Tuning a Minibinder Against a STAS/SEC14 Domain

The target is a STAS/SEC14 domain-containing protein from Opitutae, possibly one domain of a longer chain. Its binding site spans helices, a strand and the adjoining loops, and mixes hydrophobic and charged side chains. All structures and binding outcomes here are computed, not measured.

Target sequence: MPDDVSLDEVNGLNRVKSIGIVPVDEWRKSFEKILALKEEHRINCLLIDSKEQMETSDYGEILEFAKTIPKDLKLAFLVEDISGGKAQTTEPKIRFLEAVGSKEELDVRSFIDEDEALRWLKN

Starting 94-residue minibinder, the initial lead: MKDEEVIEIGKKAIKEVLGKKLEIKAEVYPNDKESSYGLYTIYVFEFYDDELGKKLALSLEIFKNGELRVNPLDGKNIKEEDLEKLEKIFKKLL

Predicted complex (target, then binder):
Amino acid sequence: MPDDVSLDEVNGLNRVKSIGIVPVDEWRKSFEKILALKEEHRINCLLIDSKEQMETSDYGEILEFAKTIPKDLKLAFLVEDISGGKAQTTEPKIRFLEAVGSKEELDVRSFIDEDEALRWLKN
Amino acid sequence: MKDEEVIEIGKKAIKEVLGKKLEIKAEVYPNDKESSYGLYTIYVFEFYDDELGKKLALSLEIFKNGELRVNPLDGKNIKEEDLEKLEKIFKKLL
Repeated sequence: MPDDVSLDEVNGLNRVKSIGIVPVDEWRKSFEKILALKEEHRINCLLIDSKEQMETSDYGEILEFAKTIPKDLKLAFLVEDISGGKAQTTEPKIRFLEAVGSKEELDVRSFIDEDEALRWLKN
Repeated sequence: MKDEEVIEIGKKAIKEVLGKKLEIKAEVYPNDKESSYGLYTIYVFEFYDDELGKKLALSLEIFKNGELRVNPLDGKNIKEEDLEKLEKIFKKLL
């Protein structure tokens, strides 16, 4: 299912809701749209709701994606609470992306609570 | 326990559960940012799968509360029963 990309004017950020299986090619296309919106509206904050994401990119693809993230993009992922099990197989991949991003000095974080994510994005 | 010790335990466990011929590379990602989910350290173990013709990876996540998880980073290429075996081994040894 393609990602739903929108502008959140109240919070001054772009939003993406990612649902289901998101192949890397679909994610790259969505990210190109996000970067275009970032440039057009001069909004450097992005909230990605990945709580209904079932499957996404593999290890090598995550490493390559991390190289494409602009350093001036502040990126927050919403993830499900990690109560265990494979039902949320994308969640560990998002945590891995955050860890890779930290090593690359990117502004990427994941959150369970949306209000916490919004506060971090606006800070 | 030191990161080197965790890595050696991890490589040994992965070889035992998934196959003794695996050449395993490991990397440590310490959490230098506060996170809302309490993650402390991620150990990533990378190995080549000859049958799939590609690199696979799994992570061992250690949380600040002492919980740990073993996760595949490559979709569903690693059997759930193998992940459960690894998790039991890690919980016993770490």

The binder lays its sheet against target Tyr59, Arg95 and Phe96, while a loop runs along target residues 106 to 112. All edits are to the binder.

The first mutant is L39D+E61N+E80F. Loop residue Leu39 grazes target Arg95, strand residue Glu61 forms a salt bridge with it, and helical Glu80 makes no steady contact. Predicted affinity falls sharply, and no reliable complex emerges. Losing the salt bridge is a plausible cause, though the other edits may contribute.

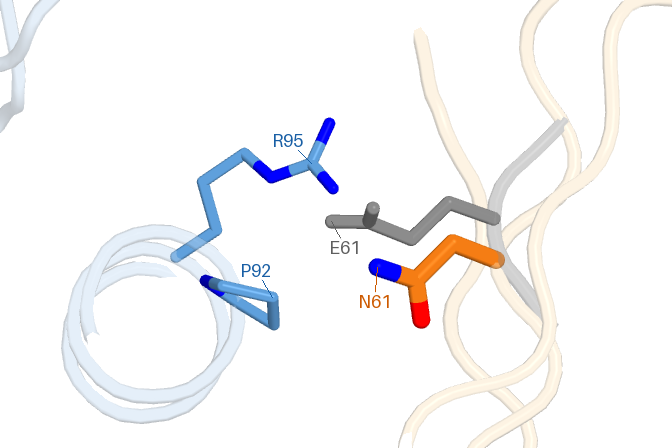
E61N near target Pro92 and Arg95, with the old side chain gray, the new one orange and target residues blue. The close-ups each come from a single predicted structure, whose polar contacts are dashed; only those that persist from model to model count as bonds in the text.

In Y29L+E34D+V44E, the binder's sheet gives up Tyr29, which lies against target Phe96, Ala99, Val100 and Lys103, and Val44, which touches target Tyr59 and Phe96. Loop residue Glu34 has a backbone hydrogen bond to target Arg109. Predicted binding is greatly reduced, with no dependable pose. A smaller side chain and a buried charge probably suit this hydrophobic patch poorly.

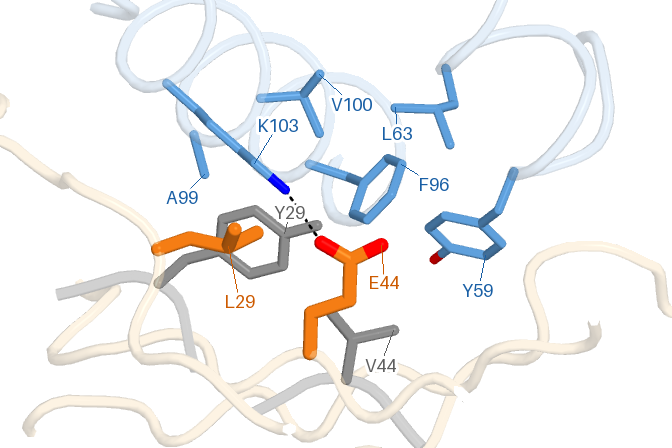
Y29L and V44E beside target Tyr59, Leu63, Phe96 and Val100.

V28I+E46Q+D50P changes Glu46, a strand residue resting on target Tyr59, plus Val28 and Asp50, which make no steady contact. The mutant is predicted to boost binding and becomes the current lead. Gln46 adds a hydrogen bond to target Tyr59, as does binder Glu27, which leaves its salt bridge with target Lys103. Ile28 brushes that lysine, and Pro50 stays clear. A neutral amide may suit the aromatic ring better than a carboxylate, but no edit is tested alone.

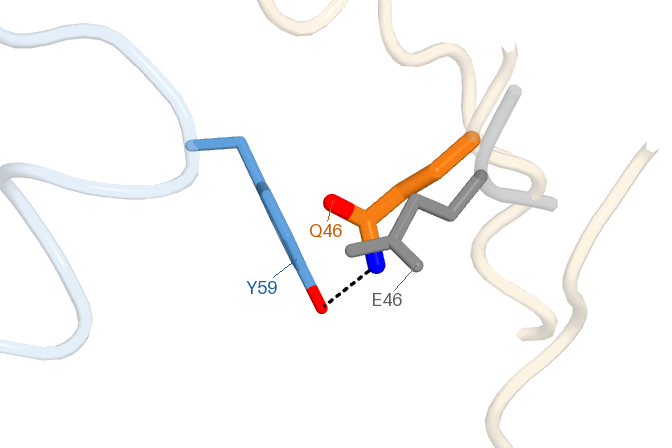
E46Q beside target Tyr59.

K33R+Y37S alters the binder's loop. Lys33 touches target Ser102 and Arg109 and hydrogen-bonds to the target's Leu106 backbone. Tyr37 lies against target Val79, Glu91 and Arg95, hydrogen-bonding to the glutamate. Predicted binding is essentially unchanged, so the lead stays. Arg33 reproduces the lysine's contacts, while Ser37 keeps only target Arg95. Either the ring is dispensable here or the edits offset each other.

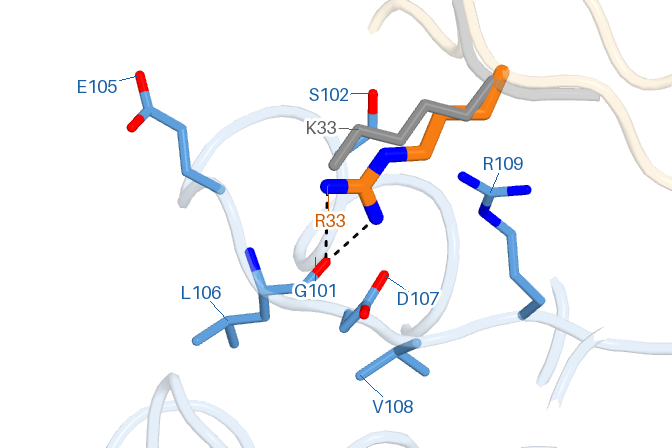
K33R near target Ser102, Leu106 and Arg109.

Next comes Y29W+F63I+K76R. Besides its hydrophobic contacts, binder Tyr29 now hydrogen-bonds to target Tyr59. Strand residue Phe63 rests on target Arg95, and loop residue Lys76 skims target Glu55. Predicted affinity holds about level, and the edits are not kept. Trp29 loses the hydrogen bond but adds target Leu63 and Ala99, Ile63 draws back, and Arg76 meets target Gln88. Position 29 seems to accept either large aromatic.

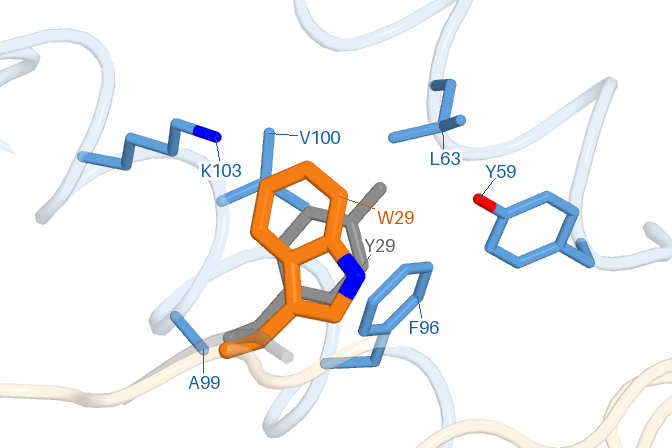
Y29W among target Tyr59, Leu63, Phe96, Ala99, Val100 and Lys103.

P30K+K33R pairs the arginine edit with replacement of Pro30, a strand residue lightly touching target Ala99 and Ser102. Predicted affinity rises, and this becomes the current lead. The Lys30 backbone hydrogen-bonds to target Ser102, and Arg33 bonds to the backbone of target Val108 as well as Leu106. Removing proline frees a backbone NH, and arginine offers several donors to carbonyls, so either edit could help.

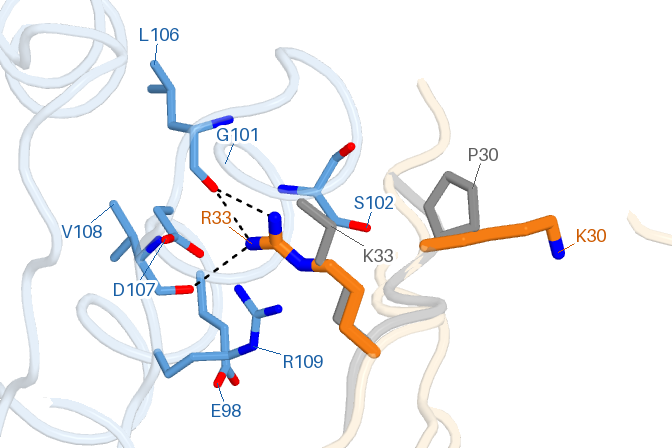
P30K and K33R near target Ser102, Leu106, Val108 and Arg109.

Y40D+L73W replaces strand residue Tyr40, which lies on target Arg95 and hydrogen-bonds to its backbone and to target Glu98. Loop residue Leu73 touches target Tyr59 and pairs with it backbone to backbone. The mutant is predicted to diminish binding severely. Asp40 makes no steady contact, and Trp73 reaches target Phe96 but loses the backbone bond. Aspartate is probably too short, and it may be repelled by target Glu98.

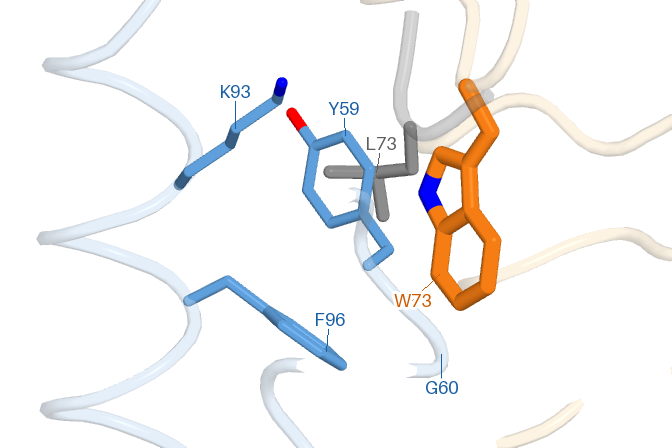
L73W near target Tyr59, Lys93 and Phe96.

In R33K+I42S+F63Y, Arg33 holds the target backbone, while strand residues Ile42 and Phe63 lean on target Phe96 and Arg95, respectively. Predicted affinity falls steeply. Lys33 loses the bond to target Val108, Ser42 hardly reaches the phenylalanine, and Tyr63 hydrogen-bonds to the arginine. Since lysine served in earlier leads, lost hydrophobic packing at 42 may explain part of the drop.

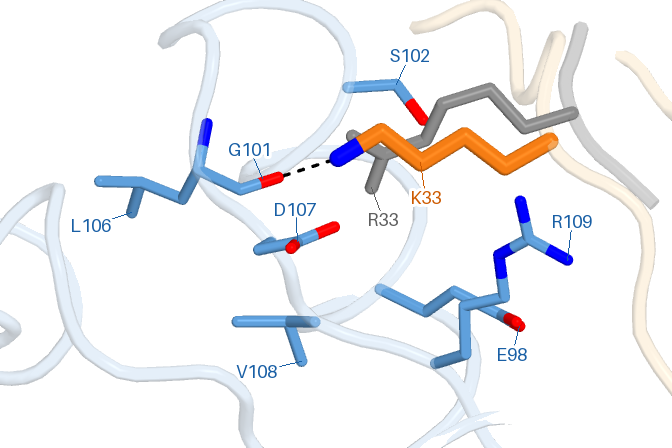
R33K near target Leu106, Val108 and Arg109.

S36L+I42L+V44Y enlarges loop residue Ser36, which hydrogen-bonds to the backbone of target Ser110 and Ile112. It also changes Ile42 and Val44, both on target Phe96, with the valine touching target Tyr59 too. Predicted binding is much reduced. Leu36 loses the hydrogen bonds, Leu42 keeps its contact, and Tyr44 retains only the phenylalanine. Both enlarged positions may be short of room.

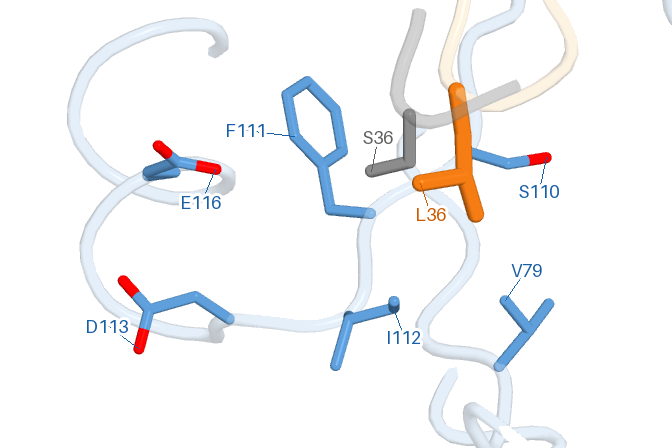
S36L beside target Ser110, Phe111 and Ile112.

A57S+F63L edits one binder strand, where Ala57 touches target Tyr59 and Phe63 touches target Arg95. Predicted binding is about the same, and the lead stands. Ser57 preserves its contact, whereas Leu63 only grazes the arginine. As with isoleucine earlier, the ring at 63 appears expendable.

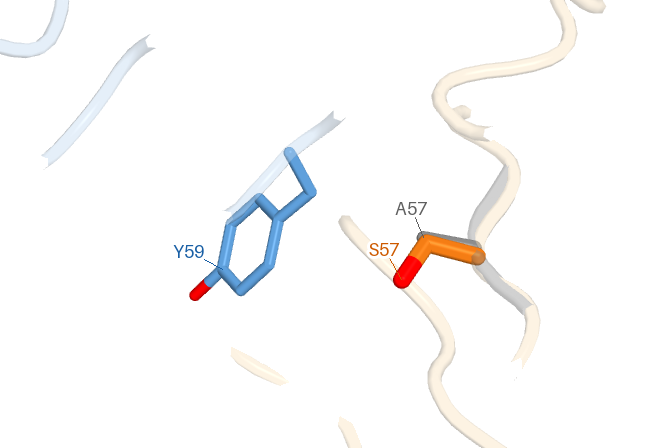
A57S beside target Tyr59.

R33E+E34H reverses the charge of Arg33, which sits near target Arg109 while bonding to the target backbone, and replaces Glu34, now barely reaching that arginine. Predicted affinity falls. Glu33 gains a salt bridge with target Arg109 and His34 a backbone hydrogen bond, but the bonds to target Leu106 and Val108 vanish, and binder Ser36 releases target Ile112. Backbone anchoring seems worth more here than matching charges.

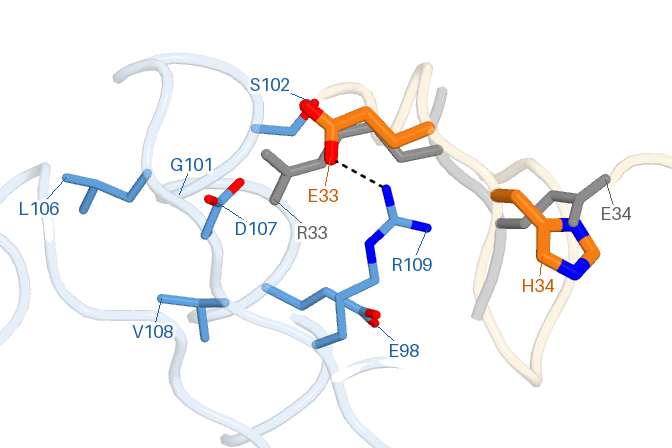
R33E and E34H near target Leu106, Val108 and Arg109.

D32S+R33L changes the same arginine and its loop neighbor Asp32, which hydrogen-bonds to target Ser102. This pair is predicted to diminish binding. Ser32 still bonds to that serine, and Leu33 still touches target Ser102 and Arg109. Leucine's side chain cannot donate hydrogen bonds, however, which again points to the lost backbone anchor.

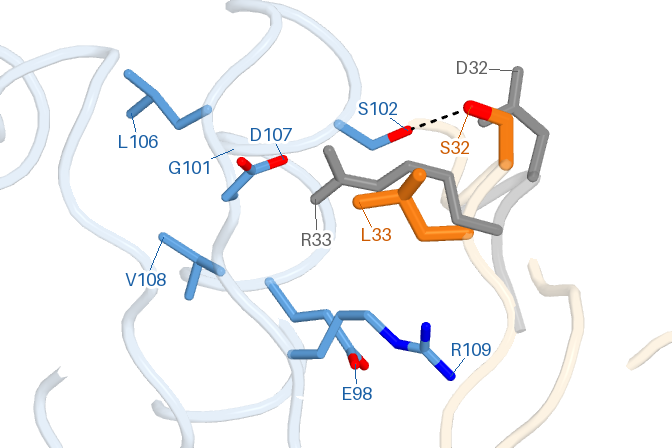
D32S and R33L near target Ser102, Leu106 and Arg109.

In I28L+D32E+E61L, Ile28 brushes target Lys103, Asp32 bonds to target Ser102, and Glu61 pairs with target Arg95. Predicted binding is reduced. Leu28 loses contact, Glu32 bonds through its backbone, and Leu61 touches the arginine without balancing its charge. The missing salt bridge is a likely cost, though binder Arg33 also lets go of target Val108.

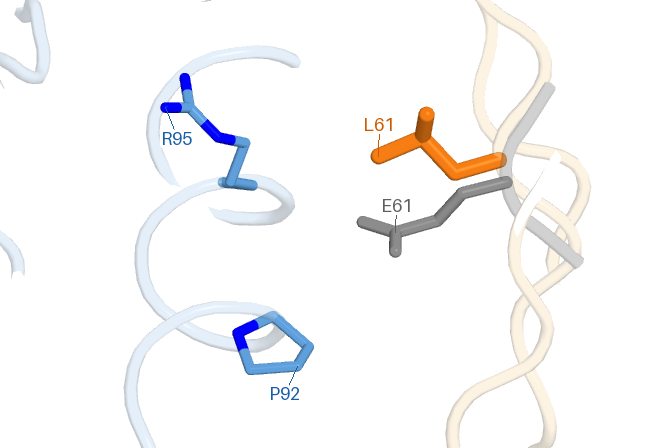
E61L near target Pro92 and Arg95.

E27W+V44W puts tryptophans in the binder's sheet, where Glu27 hydrogen-bonds to target Tyr59 and Val44 sits against target Tyr59 and Phe96. Predicted affinity falls. Trp27 makes no steady contact. Trp44 touches both rings, but binder Tyr29 and Ala57 lose their contacts with target Tyr59, suggesting that the bulk displaces neighbors.

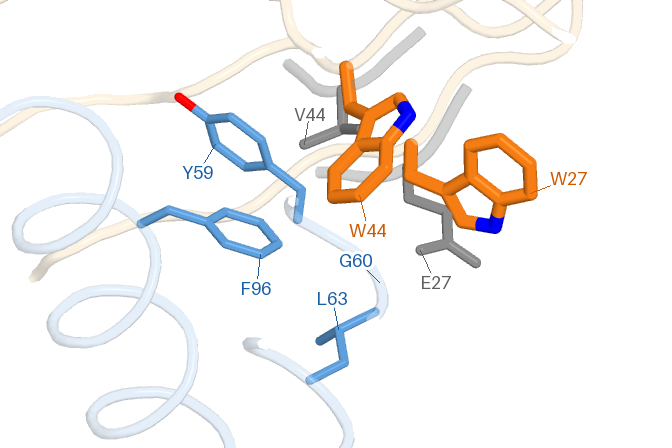
E27W and V44W near target Tyr59, Leu63 and Phe96.

Y37A+A57V+L73V removes the Tyr37 ring from target Val79, Ile82, Glu91, Arg95 and Ser110, and changes Ala57 and Leu73, both on target Tyr59. Predicted binding is reduced. Ala37 and Val57 make only glancing contact, and Val73 loses the backbone bond. Because serine was tolerated at 37 in an earlier lead, the missing ring cannot simply be blamed, and the changes around target Tyr59 may matter.

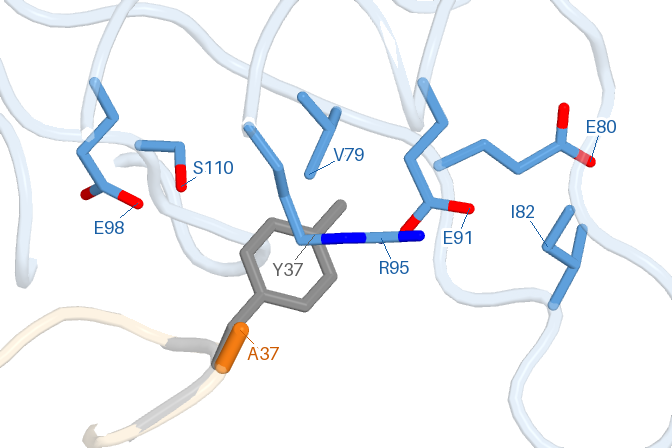
Y37A near target Val79, Ile82, Glu91 and Arg95.

R33N+S36A+E61N shortens or neutralizes Arg33 and Ser36, which grip the target backbone, and Glu61, the partner of target Arg95. Predicted affinity falls a long way. Asn33 and Asn61 scarcely touch the target, while Ala36 keeps its backbone pairing with target Ser110 but loses target Ile112. These polar losses probably add up.

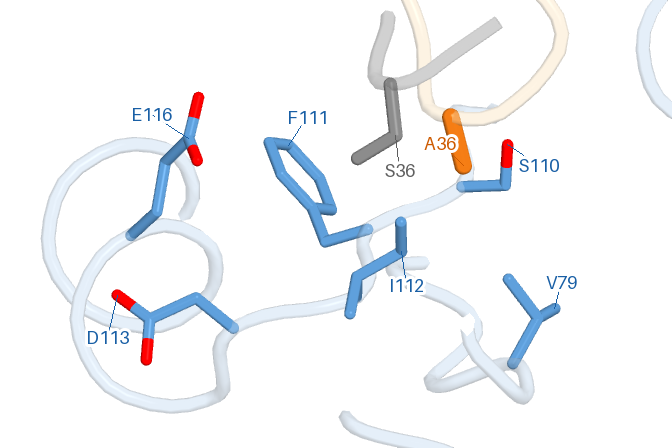
S36A beside target Ser110, Phe111 and Ile112.

N31K+S36I replaces strand residue Asn31, lying against target Glu98 and Ala99, along with the backbone-bonding Ser36. The mutant is predicted to diminish binding. Lys31 keeps only the glutamate contact, and Ile36 touches target residues 110 to 112 without hydrogen bonds. Binder Glu34 gains a salt bridge with target Arg109, but Arg33 loses its backbone bonds, as though the loop were pushed out of place.

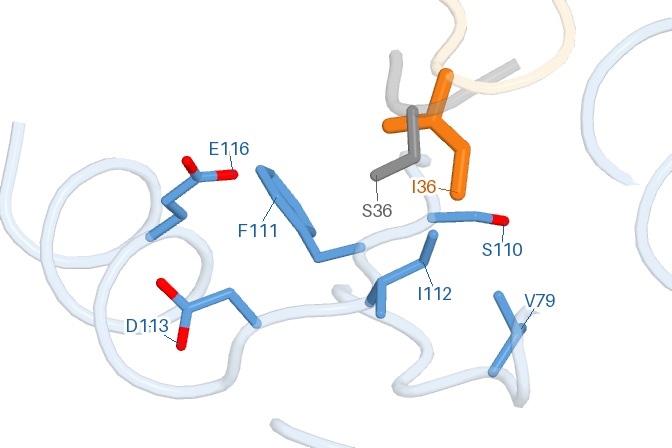
S36I beside target Ser110, Phe111 and Ile112.

E61K+L73K puts lysines in place of Glu61, paired with target Arg95, and Leu73, seated on target Tyr59. Predicted binding is greatly reduced, and no trustworthy pose results. Lys61 would face a like charge and Lys73 would bring charge to an aromatic surface, so both are suspect.

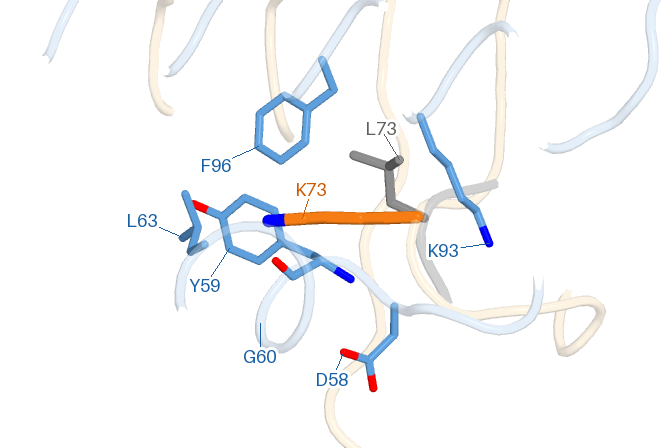
L73K laid onto the earlier design's pose, near target Tyr59, Lys93 and Phe96.

The best design is therefore the current lead, carrying V28I+P30K+K33R+E46Q+D50P. Its predicted binding is greatly improved over the start, and its interface is modelled with confidence.

Final sequence: MKDEEVIEIGKKAIKEVLGKKLEIKAEIYKNDRESSYGLYTIYVFQFYDPELGKKLALSLEIFKNGELRVNPLDGKNIKEEDLEKLEKIFKKLL

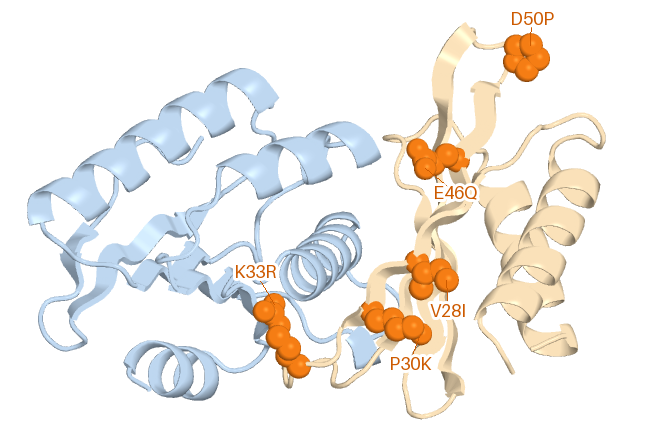
The final complex, with the target pale blue, the binder pale orange and side chains that differ from the start as orange spheres.

Although grouped edits leave individual roles uncertain, the predictions favor a close hydrophobic fit around target Tyr59 and Phe96. The binder supplies it with a large aromatic at 29, Ile42, a compact Val44, a small residue at 57, and Leu73 with its backbone bond, bordered by Glu27 and Gln46. At target Arg95, the predictions favor an acid at binder position 61 and tyrosine at 40, while 63 accepts phenylalanine, leucine or isoleucine and the need for a ring at 37 is unsettled.

Along the target's exposed backbone, they favor a long hydrogen-bond donor at binder position 33, preferably arginine, and a small serine at 36, with Lys30 replacing proline near target Ser102. They disfavor bulk at 36 or 44, charge at 44 or 73, loss of the acid at 61, and trading the loop's backbone hydrogen bonds for a salt bridge to target Arg109.